Mutations in a minibinder against a CopG family ribbon-helix-helix protein

The target was a CopG family ribbon-helix-helix protein from Selenomonadaceae.

Target sequence: MERFTFRMSYAEKERLEKMAASNNKNLSAFVRELLFADGSIQNKIDFYANINQKIEALQKQGLITNQIIYQLLVKTIGTTDAENIIEQIEKYVTEQ

Starting binder sequence: GDELFEEMIEEVAASEPKDSPFSRDEQTTIELLVYIAKVLEANPGDPDSEEIKRDVFRVLPLLLRSARQQSEIDEEIRRFNR

Folding the sequences together gives this model.
């Protein structure tokens, strides 16, 4: 069995001890449950790591889409007018 | 004009901003696409207009899919936090 040791403040330790006692567990068992059980910190970290990957993919798609739309707008009305229309539409959307 | 193109633009533009599945940046993108469509309809004889119209058709489904994917992510977060 491997030992894991880390430092914390007195206040942090006292807080964890109160939480463990409220759940009828010793500190070691409580911390293991937080890290490795369903709804644990590790499960939450893994879940949001997966969610962040999906969000990053959507952001990349959005950047590509925005670049295509900018190029289409410039093709349609020229650069100066394109930048003016973008600013106007951003204001309109914000004020809704 | 192109009836399918008009129907897709109108469907996307009909969403009210406060109830929209689209973020503020996505809503700006939708309004820019609507603006481009209106300019293209005002200038029907321009050869470049048909190419630009085709490119708008390729972009619009990506926005609709993006909104659906964002909604699915939000639902996953809600289920996890229940």
């Amino acid at each position: 069995m491997e030992r894991f040791t880390f430092r914390m403040s007195y206040a942090e330790k006292e807080r964890l001890e109160k939480m463990a006692a409220s759940n009828n567990k010793n500190l070691s068992a409580f911390v293991r449950e937080l890290l490795f059980a369903d709804g644990s910190i590790q499960n939450k970290i893994d879940f949001y790591a997966n969610i962040n990957q999906k969000i990053e993919a959507l952001q990349k798609q959005g950047l590509i889409t925005n670049q295509i739309i900018y190029q289409l707008l410039v093709k349609t009305i020229g650069t100066t007018d394109a930048e003016n229309i973008i600013e106007q539409i951003e204001k309109y959307v914000t004020e809704q | 004009g192109d009836e399918l193109f008009e129907e897709m633009i109108e469907e996307v533009a009909a969403s009210e901003p406060k109830d929209s599945p689209f973020s503020r940046d996505e809503q700006t993108t939708i309004e820019l696409l609507v603006y481009i469509a209106k300019v293209l309809e005002a200038n029907p004889g321009d050869p470049d207009s048909e190419e630009i119209k085709r490119d708008v058709f390729r972009v619009l489904p990506l926005l609709l899919r993006s909104a659906r994917q964002q909604s699915e992510i939000d639902e996953e977060i809600r289920r996890f936090n229940r």

All structures and mutation effects described here were computed predictions, not measurements.

The first variant was Asp46His, at a binder loop position with no stable target contact. It was predicted to bind much more tightly than the starting design and became the reference, the design on which further mutations were made. His46 hydrogen bonded to the backbone of target Lys75 and Thr76 and rested against Thr76, while binder Asp48 gained contact with target Lys75. The imidazole ring probably anchored the loop by combining hydrogen bonding with packing.

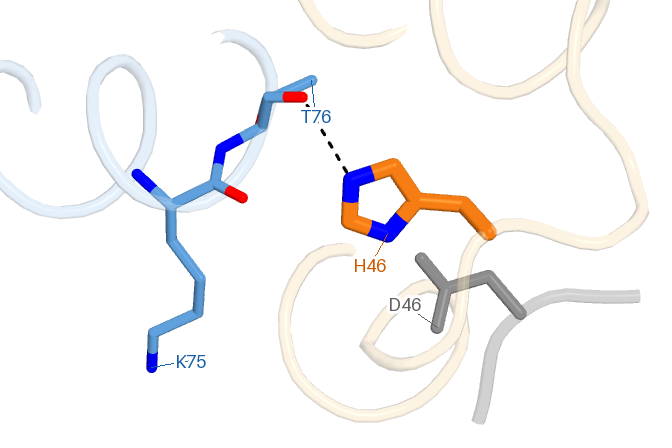
Asp46His beside target Lys75 and Thr76, with the old side chain in gray, the new one in orange and target residues in blue. Throughout, dashed lines are the polar contacts of just the one model drawn; some don't hold up in repeat predictions, and the text doesn't count them.

Arg24Gln changed a helix 2 residue that lay against target Val93. Predicted binding was essentially unchanged, and the reference was kept. Gln24 only grazed target Val93 and Thr94, suggesting that the arginine's packing had contributed little.

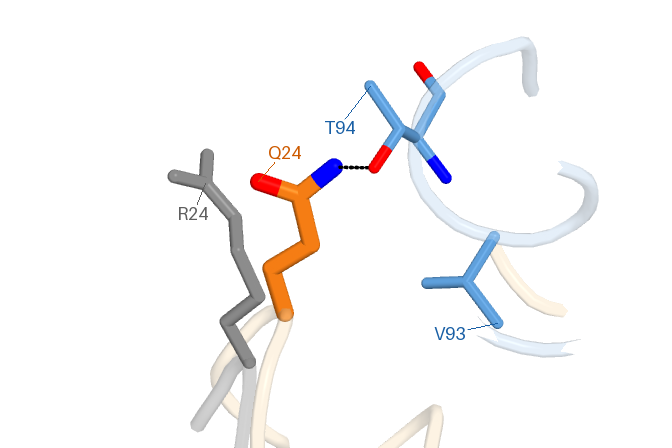
Arg24Gln with target Val93 and Thr94.

Tyr35Leu replaced a helix 2 aromatic that touched target Leu73, Ile77 and Ile85. Predicted binding was greatly reduced, and the mutation was dropped. The variant could not be placed reliably on the target, so its contacts were unknown. Leucine may have been too small to cover the hydrophobic patch spanned by the ring.

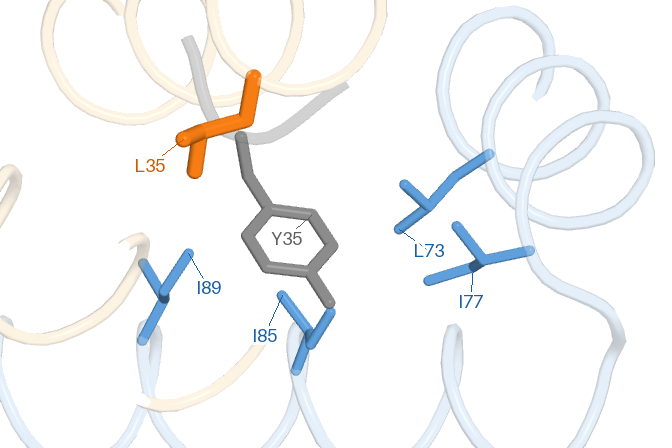
Tyr35Leu with target Leu73, Ile77, Ile85 and Ile89.

Ile36Leu + Ser66Met + Phe80Val altered two helices. In helix 2, Ile36 had contacted target Leu72 and Leu73; in helix 3, Ser66 had brushed target Leu58, and Phe80 had lain against target Lys44 and Phe47. The variant was predicted to bind far more weakly and was set aside. No dependable bound arrangement emerged. Altered branching at position 36 or loss of the ring at 80 could have spoiled the packing, but no mutation was tested alone.

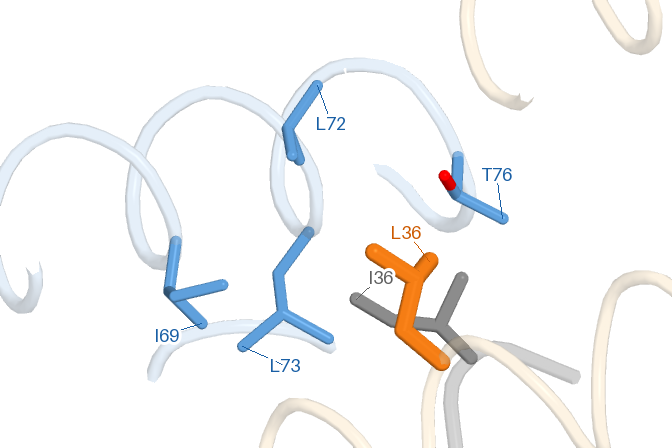
Ile36Leu with target Ile69, Leu72, Leu73 and Thr76.

Next came His46Tyr + Ser66Trp + Ile77Arg. His46 had bonded to the backbone of target Lys75 and Thr76, Ser66 had lightly touched target Leu58, and binder Ile77, in helix 3, had met target Phe47 and Ile51. Predicted binding fell sharply, and the reference stood. The binder's placement was uncertain. Lost histidine hydrogen bonds, a bulky tryptophan and a charge facing hydrophobic residues were all possible causes.

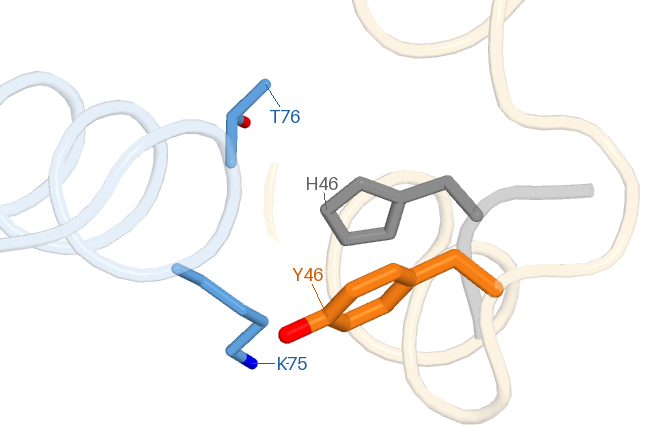
His46Tyr with target Lys75 and Thr76, the variant superimposed on the earlier design's pose.

Leu32Glu changed a helix 2 residue seated among target Ile69, Ile86 and Ile89. This variant was predicted to bind much more weakly and was discarded. It yielded no trustworthy complex, plausibly because burying a carboxylate among isoleucines strips away its water without offering a polar partner.

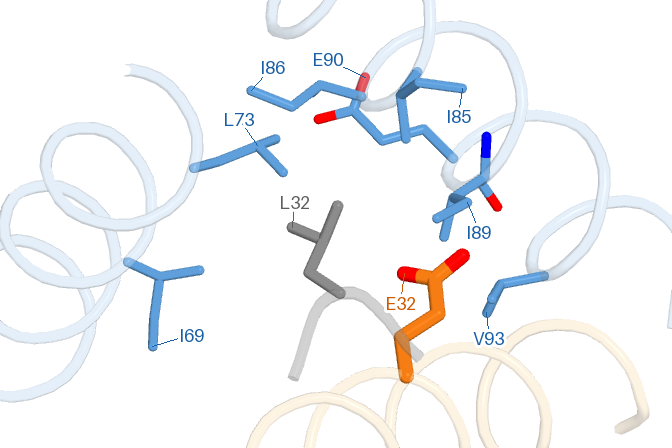
Leu32Glu, overlaid on the earlier design's pose, with target Ile69, Leu73, Ile85, Ile86, Ile89, Glu90 and Val93.

Val59Ile enlarged a helix 3 residue in contact with target Ile68 and Ile69. Predicted binding stayed about level, so valine was retained. Ile59 touched the same residues, and binder Arg24 gained a hydrogen bond to the backbone of target Val93. The site appeared to accommodate the extra carbon without benefiting from it.

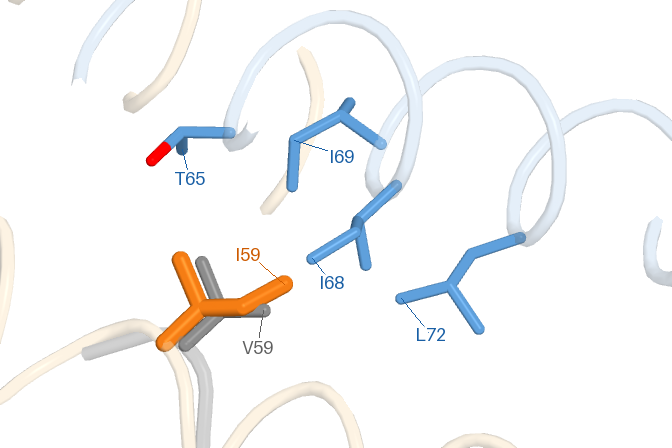
Val59Ile with target Thr65, Ile68, Ile69 and Leu72.

Leu32Phe returned to the leucine facing target Ile69, Ile86 and Ile89. Predicted binding was reduced, and leucine stayed. Phe32 kept those neighbors and reached target Leu73, while binder Arg24 and Glu31 gained contacts with target Thr94 and Val93, respectively. However, binder Thr29 lost its hydrogen bond to target Asn66, His46 its packing against target Thr76, and Val59 its contact with target Ile69. The larger ring probably shifted the binder enough to loosen the fit elsewhere.

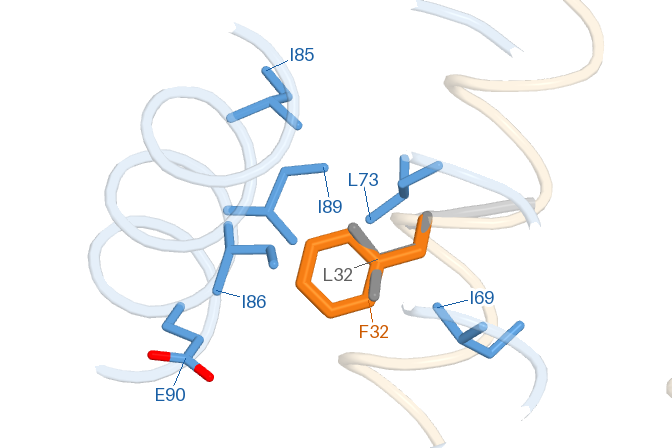
Leu32Phe with target Ile69, Leu73, Ile85, Ile86, Ile89 and Glu90.

Tyr35Val revisited the tyrosine lying across target Leu73, Ile77 and Ile85. The variant was predicted to bind more weakly and was not kept. Of those partners, Val35 reached only Ile85, although binder Thr28 picked up target Ile89. This again suggested that the patch needed a broad side chain, but the contacts did not explain why valine cost less than leucine.

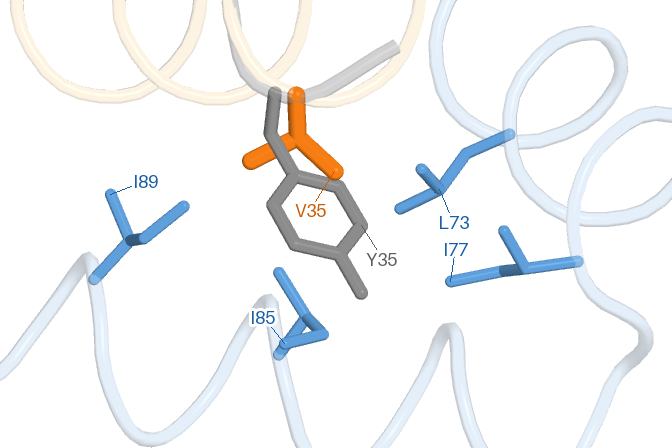
Tyr35Val with target Leu73, Ile77, Ile85 and Ile89.

Val39Ile extended a helix 2 side chain resting on target Thr76 and Ile77. Weaker binding was predicted, leaving the reference in place. Ile39 held the same contacts and binder Pro17 gained one with target Gln96, but binder His46 no longer packed against target Thr76. The bulkier branched side chain may have crowded the loop anchor.

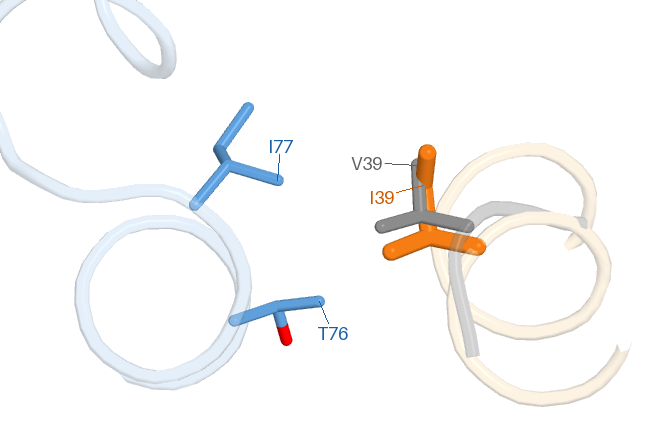
Val39Ile with target Thr76 and Ile77.

Ile52Met replaced a helix 3 residue that touched target Lys75 and Thr76 in the reference. Predicted binding was severely reduced, and the mutation was not carried forward. The modelled complex was too uncertain to interpret. Flexible methionine may have lacked the compact shape with which isoleucine fitted beside the residues held by the loop.

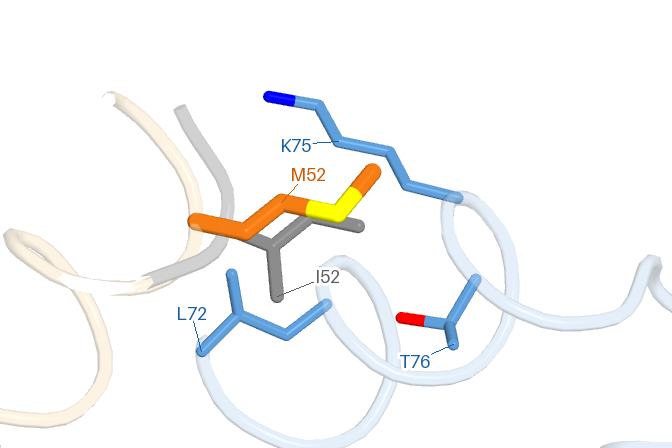
Ile52Met with target Leu72, Lys75 and Thr76.

Leu33Tyr + Leu40His + Ser66Ile followed. In helix 2, Leu33 had contacted target Ile69 and Leu40 had skimmed target Thr76; Ser66 had just reached target Leu58. Much weaker binding was predicted, and the reference was retained. No clear binding geometry was found. Swapping leucines for more polar rings might have disturbed the interface or the binder's fold, though the individual effects could not be separated.

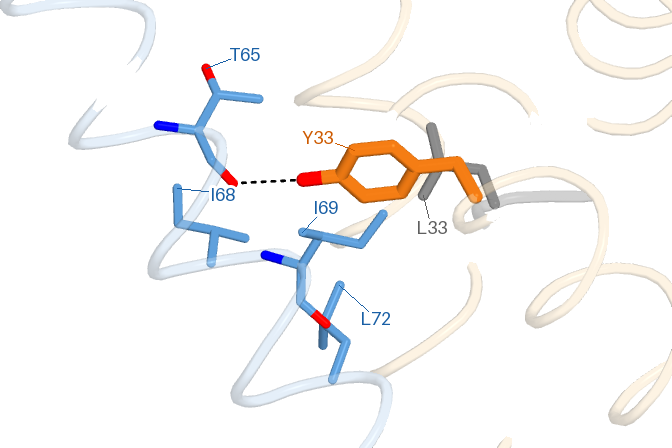
Leu33Tyr with target Thr65, Ile68, Ile69 and Leu72.

Thr28Ile changed a helix 2 residue lying against target Glu90. The variant was predicted to bind more tightly and became the reference. Ile28 kept that contact and added target Val93, and binder Arg24 formed a hydrogen bond to target Thr94. Isoleucine branches like threonine but is larger and nonpolar, so it likely extended the hydrophobic face of the helix.

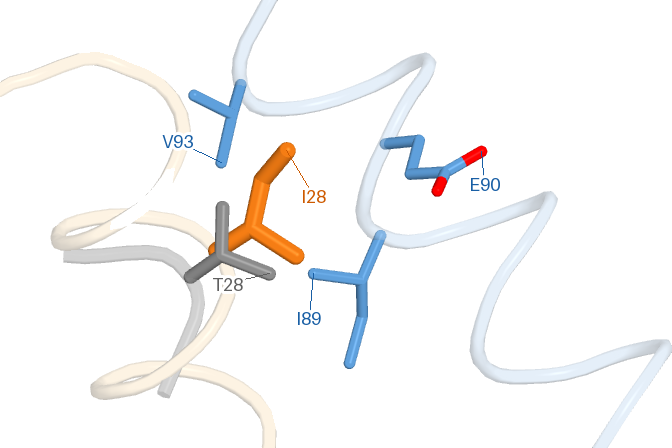
Thr28Ile with target Ile89, Glu90 and Val93.

Arg24Asp + Ser66Leu + Glu76Phe was made on that background. Arg24 had bonded to target Thr94, and Ser66 had grazed target Leu58 and Gln61. Glu76, in helix 3, had touched target Phe47 and Ile51 and formed a salt bridge with target Lys54. Predicted binding dropped steeply, and the variant was discarded. Asp24 met target Val93 and Leu66 met target Gln61, but Phe76 found no lasting partner. Binder Ile73 and Ile77 lost contact with target Ile51 and Phe47, respectively, and binder Asn81 lost its hydrogen bond to target Tyr48. The end of helix 3 seemed to have loosened, perhaps through loss of the salt bridge, although that change was not isolated.

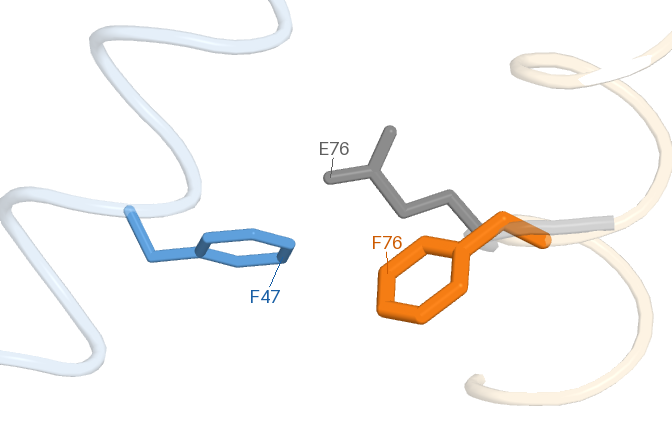
Glu76Phe with target Phe47, the old binder superimposed on the new pose.

Glu3Arg + Phe5Ile + Thr29Gln spanned helices 1 and 2. Glu3 and Phe5 had made no persistent target contact, whereas Thr29 had hydrogen bonded to target Asn66 and touched target Ile69. Predicted binding was improved, and all three mutations entered the reference. Arg3 and Ile5 still lacked stable target partners, and Gln29 kept those of threonine. The contacts therefore did not explain the gain, and no single mutation could be credited.

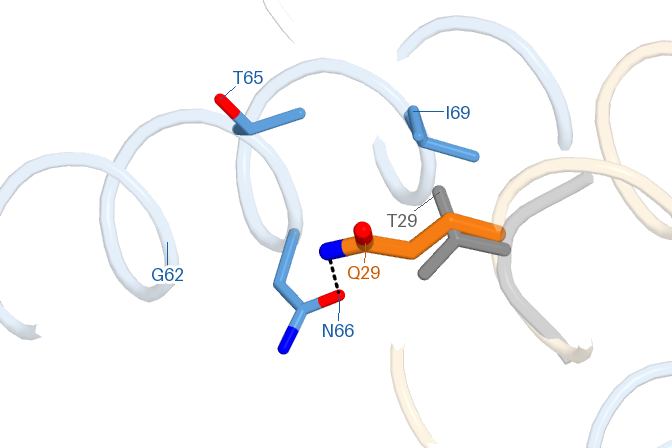
Thr29Gln with target Gly62, Thr65, Asn66 and Ile69.

Arg24Lys exchanged the arginine bonded to target Thr94 for another basic residue. There was no appreciable change in predicted binding, and arginine was kept. Lys24 bonded to the backbone of target Val93 instead, suggesting that this position could use alternative polar partners.

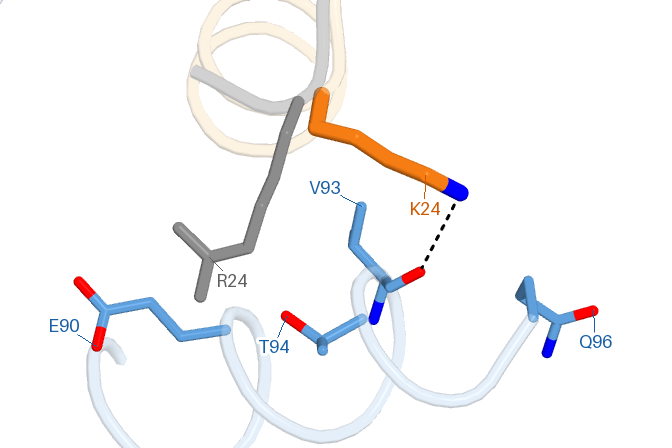
Arg24Lys with target Glu90, Val93, Thr94 and Gln96.

In Phe22Leu + Val39Lys + Asp55Glu, the loop residue Phe22 had lacked a regular target contact, Val39 had touched target Thr76 and Ile77, and Asp55 in helix 3 had touched target Leu72. Predicted binding was about the same, so the reference remained. Leu22 likewise had no stable partner, while Lys39 and Glu55 preserved the earlier contacts. Unlike isoleucine, lysine at position 39 may have packed with its flexible stem without crowding the loop, though the accompanying mutations could have masked a cost.

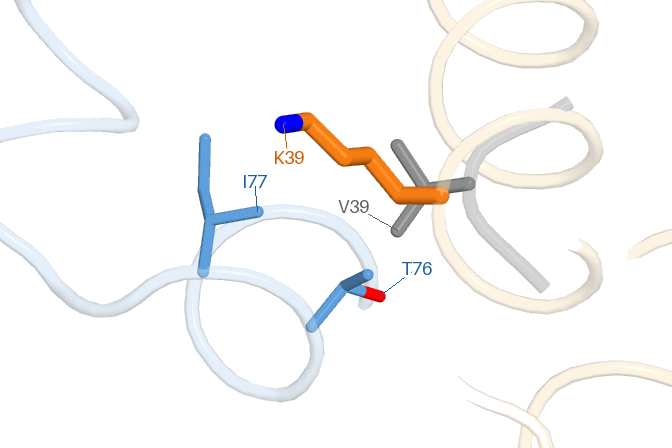
Val39Lys with target Thr76 and Ile77.

The best design carried Glu3Arg + Phe5Ile + Thr28Ile + Thr29Gln + Asp46His. It was predicted to bind much more tightly than the starting design, with a confidently modelled interface.

Final binder sequence: GDRLIEEMIEEVAASEPKDSPFSRDEQIQIELLVYIAKVLEANPGHPDSEEIKRDVFRVLPLLLRSARQQSEIDEEIRRFNR

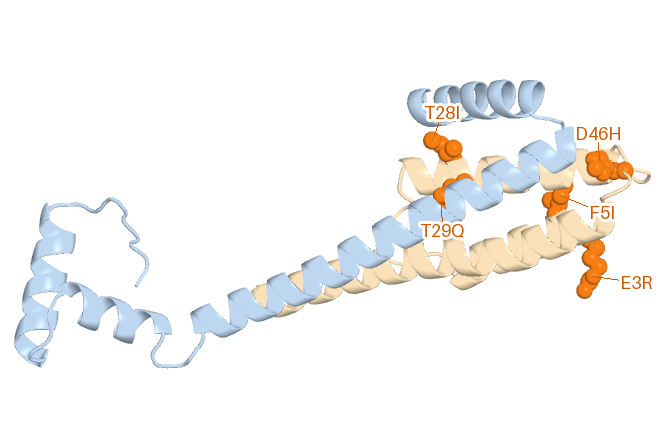
The whole final complex, with the target in pale blue, the binder in pale orange and side chains that differ from the start as orange spheres.

Overall, the predictions favored a closely fitted hydrophobic face on binder helix 2: Ile28 reaching target Val93, Leu32 among target Ile69, Ile86 and Ile89, and the broad Tyr35 ring across target Leu73, Ile77 and Ile85. Binder Leu33, Ile36 and Val39 completed that face. Beside target Lys75 and Thr76, they favored a hydrogen-bonding histidine at binder position 46 and isoleucine at 52. Helix 3 also supplied hydrophobic Ile73, Ile77 and Phe80 around target Phe47 and Ile51, and acidic Glu51 and Glu76 opposite target Lys75 and Lys54, although none of these was tested alone. Polar binder residues at 29 and 81 bonded to target Asn66 and Tyr48. Binder position 24 accepted glutamine or lysine, and 59 accepted isoleucine.

The predictions argued against an acidic or aromatic residue at binder position 32, smaller aliphatic residues at 35, isoleucine at 39 and methionine at 52. Added hydrophobic bulk was favored where it reached new target surface while leaving the existing contacts intact.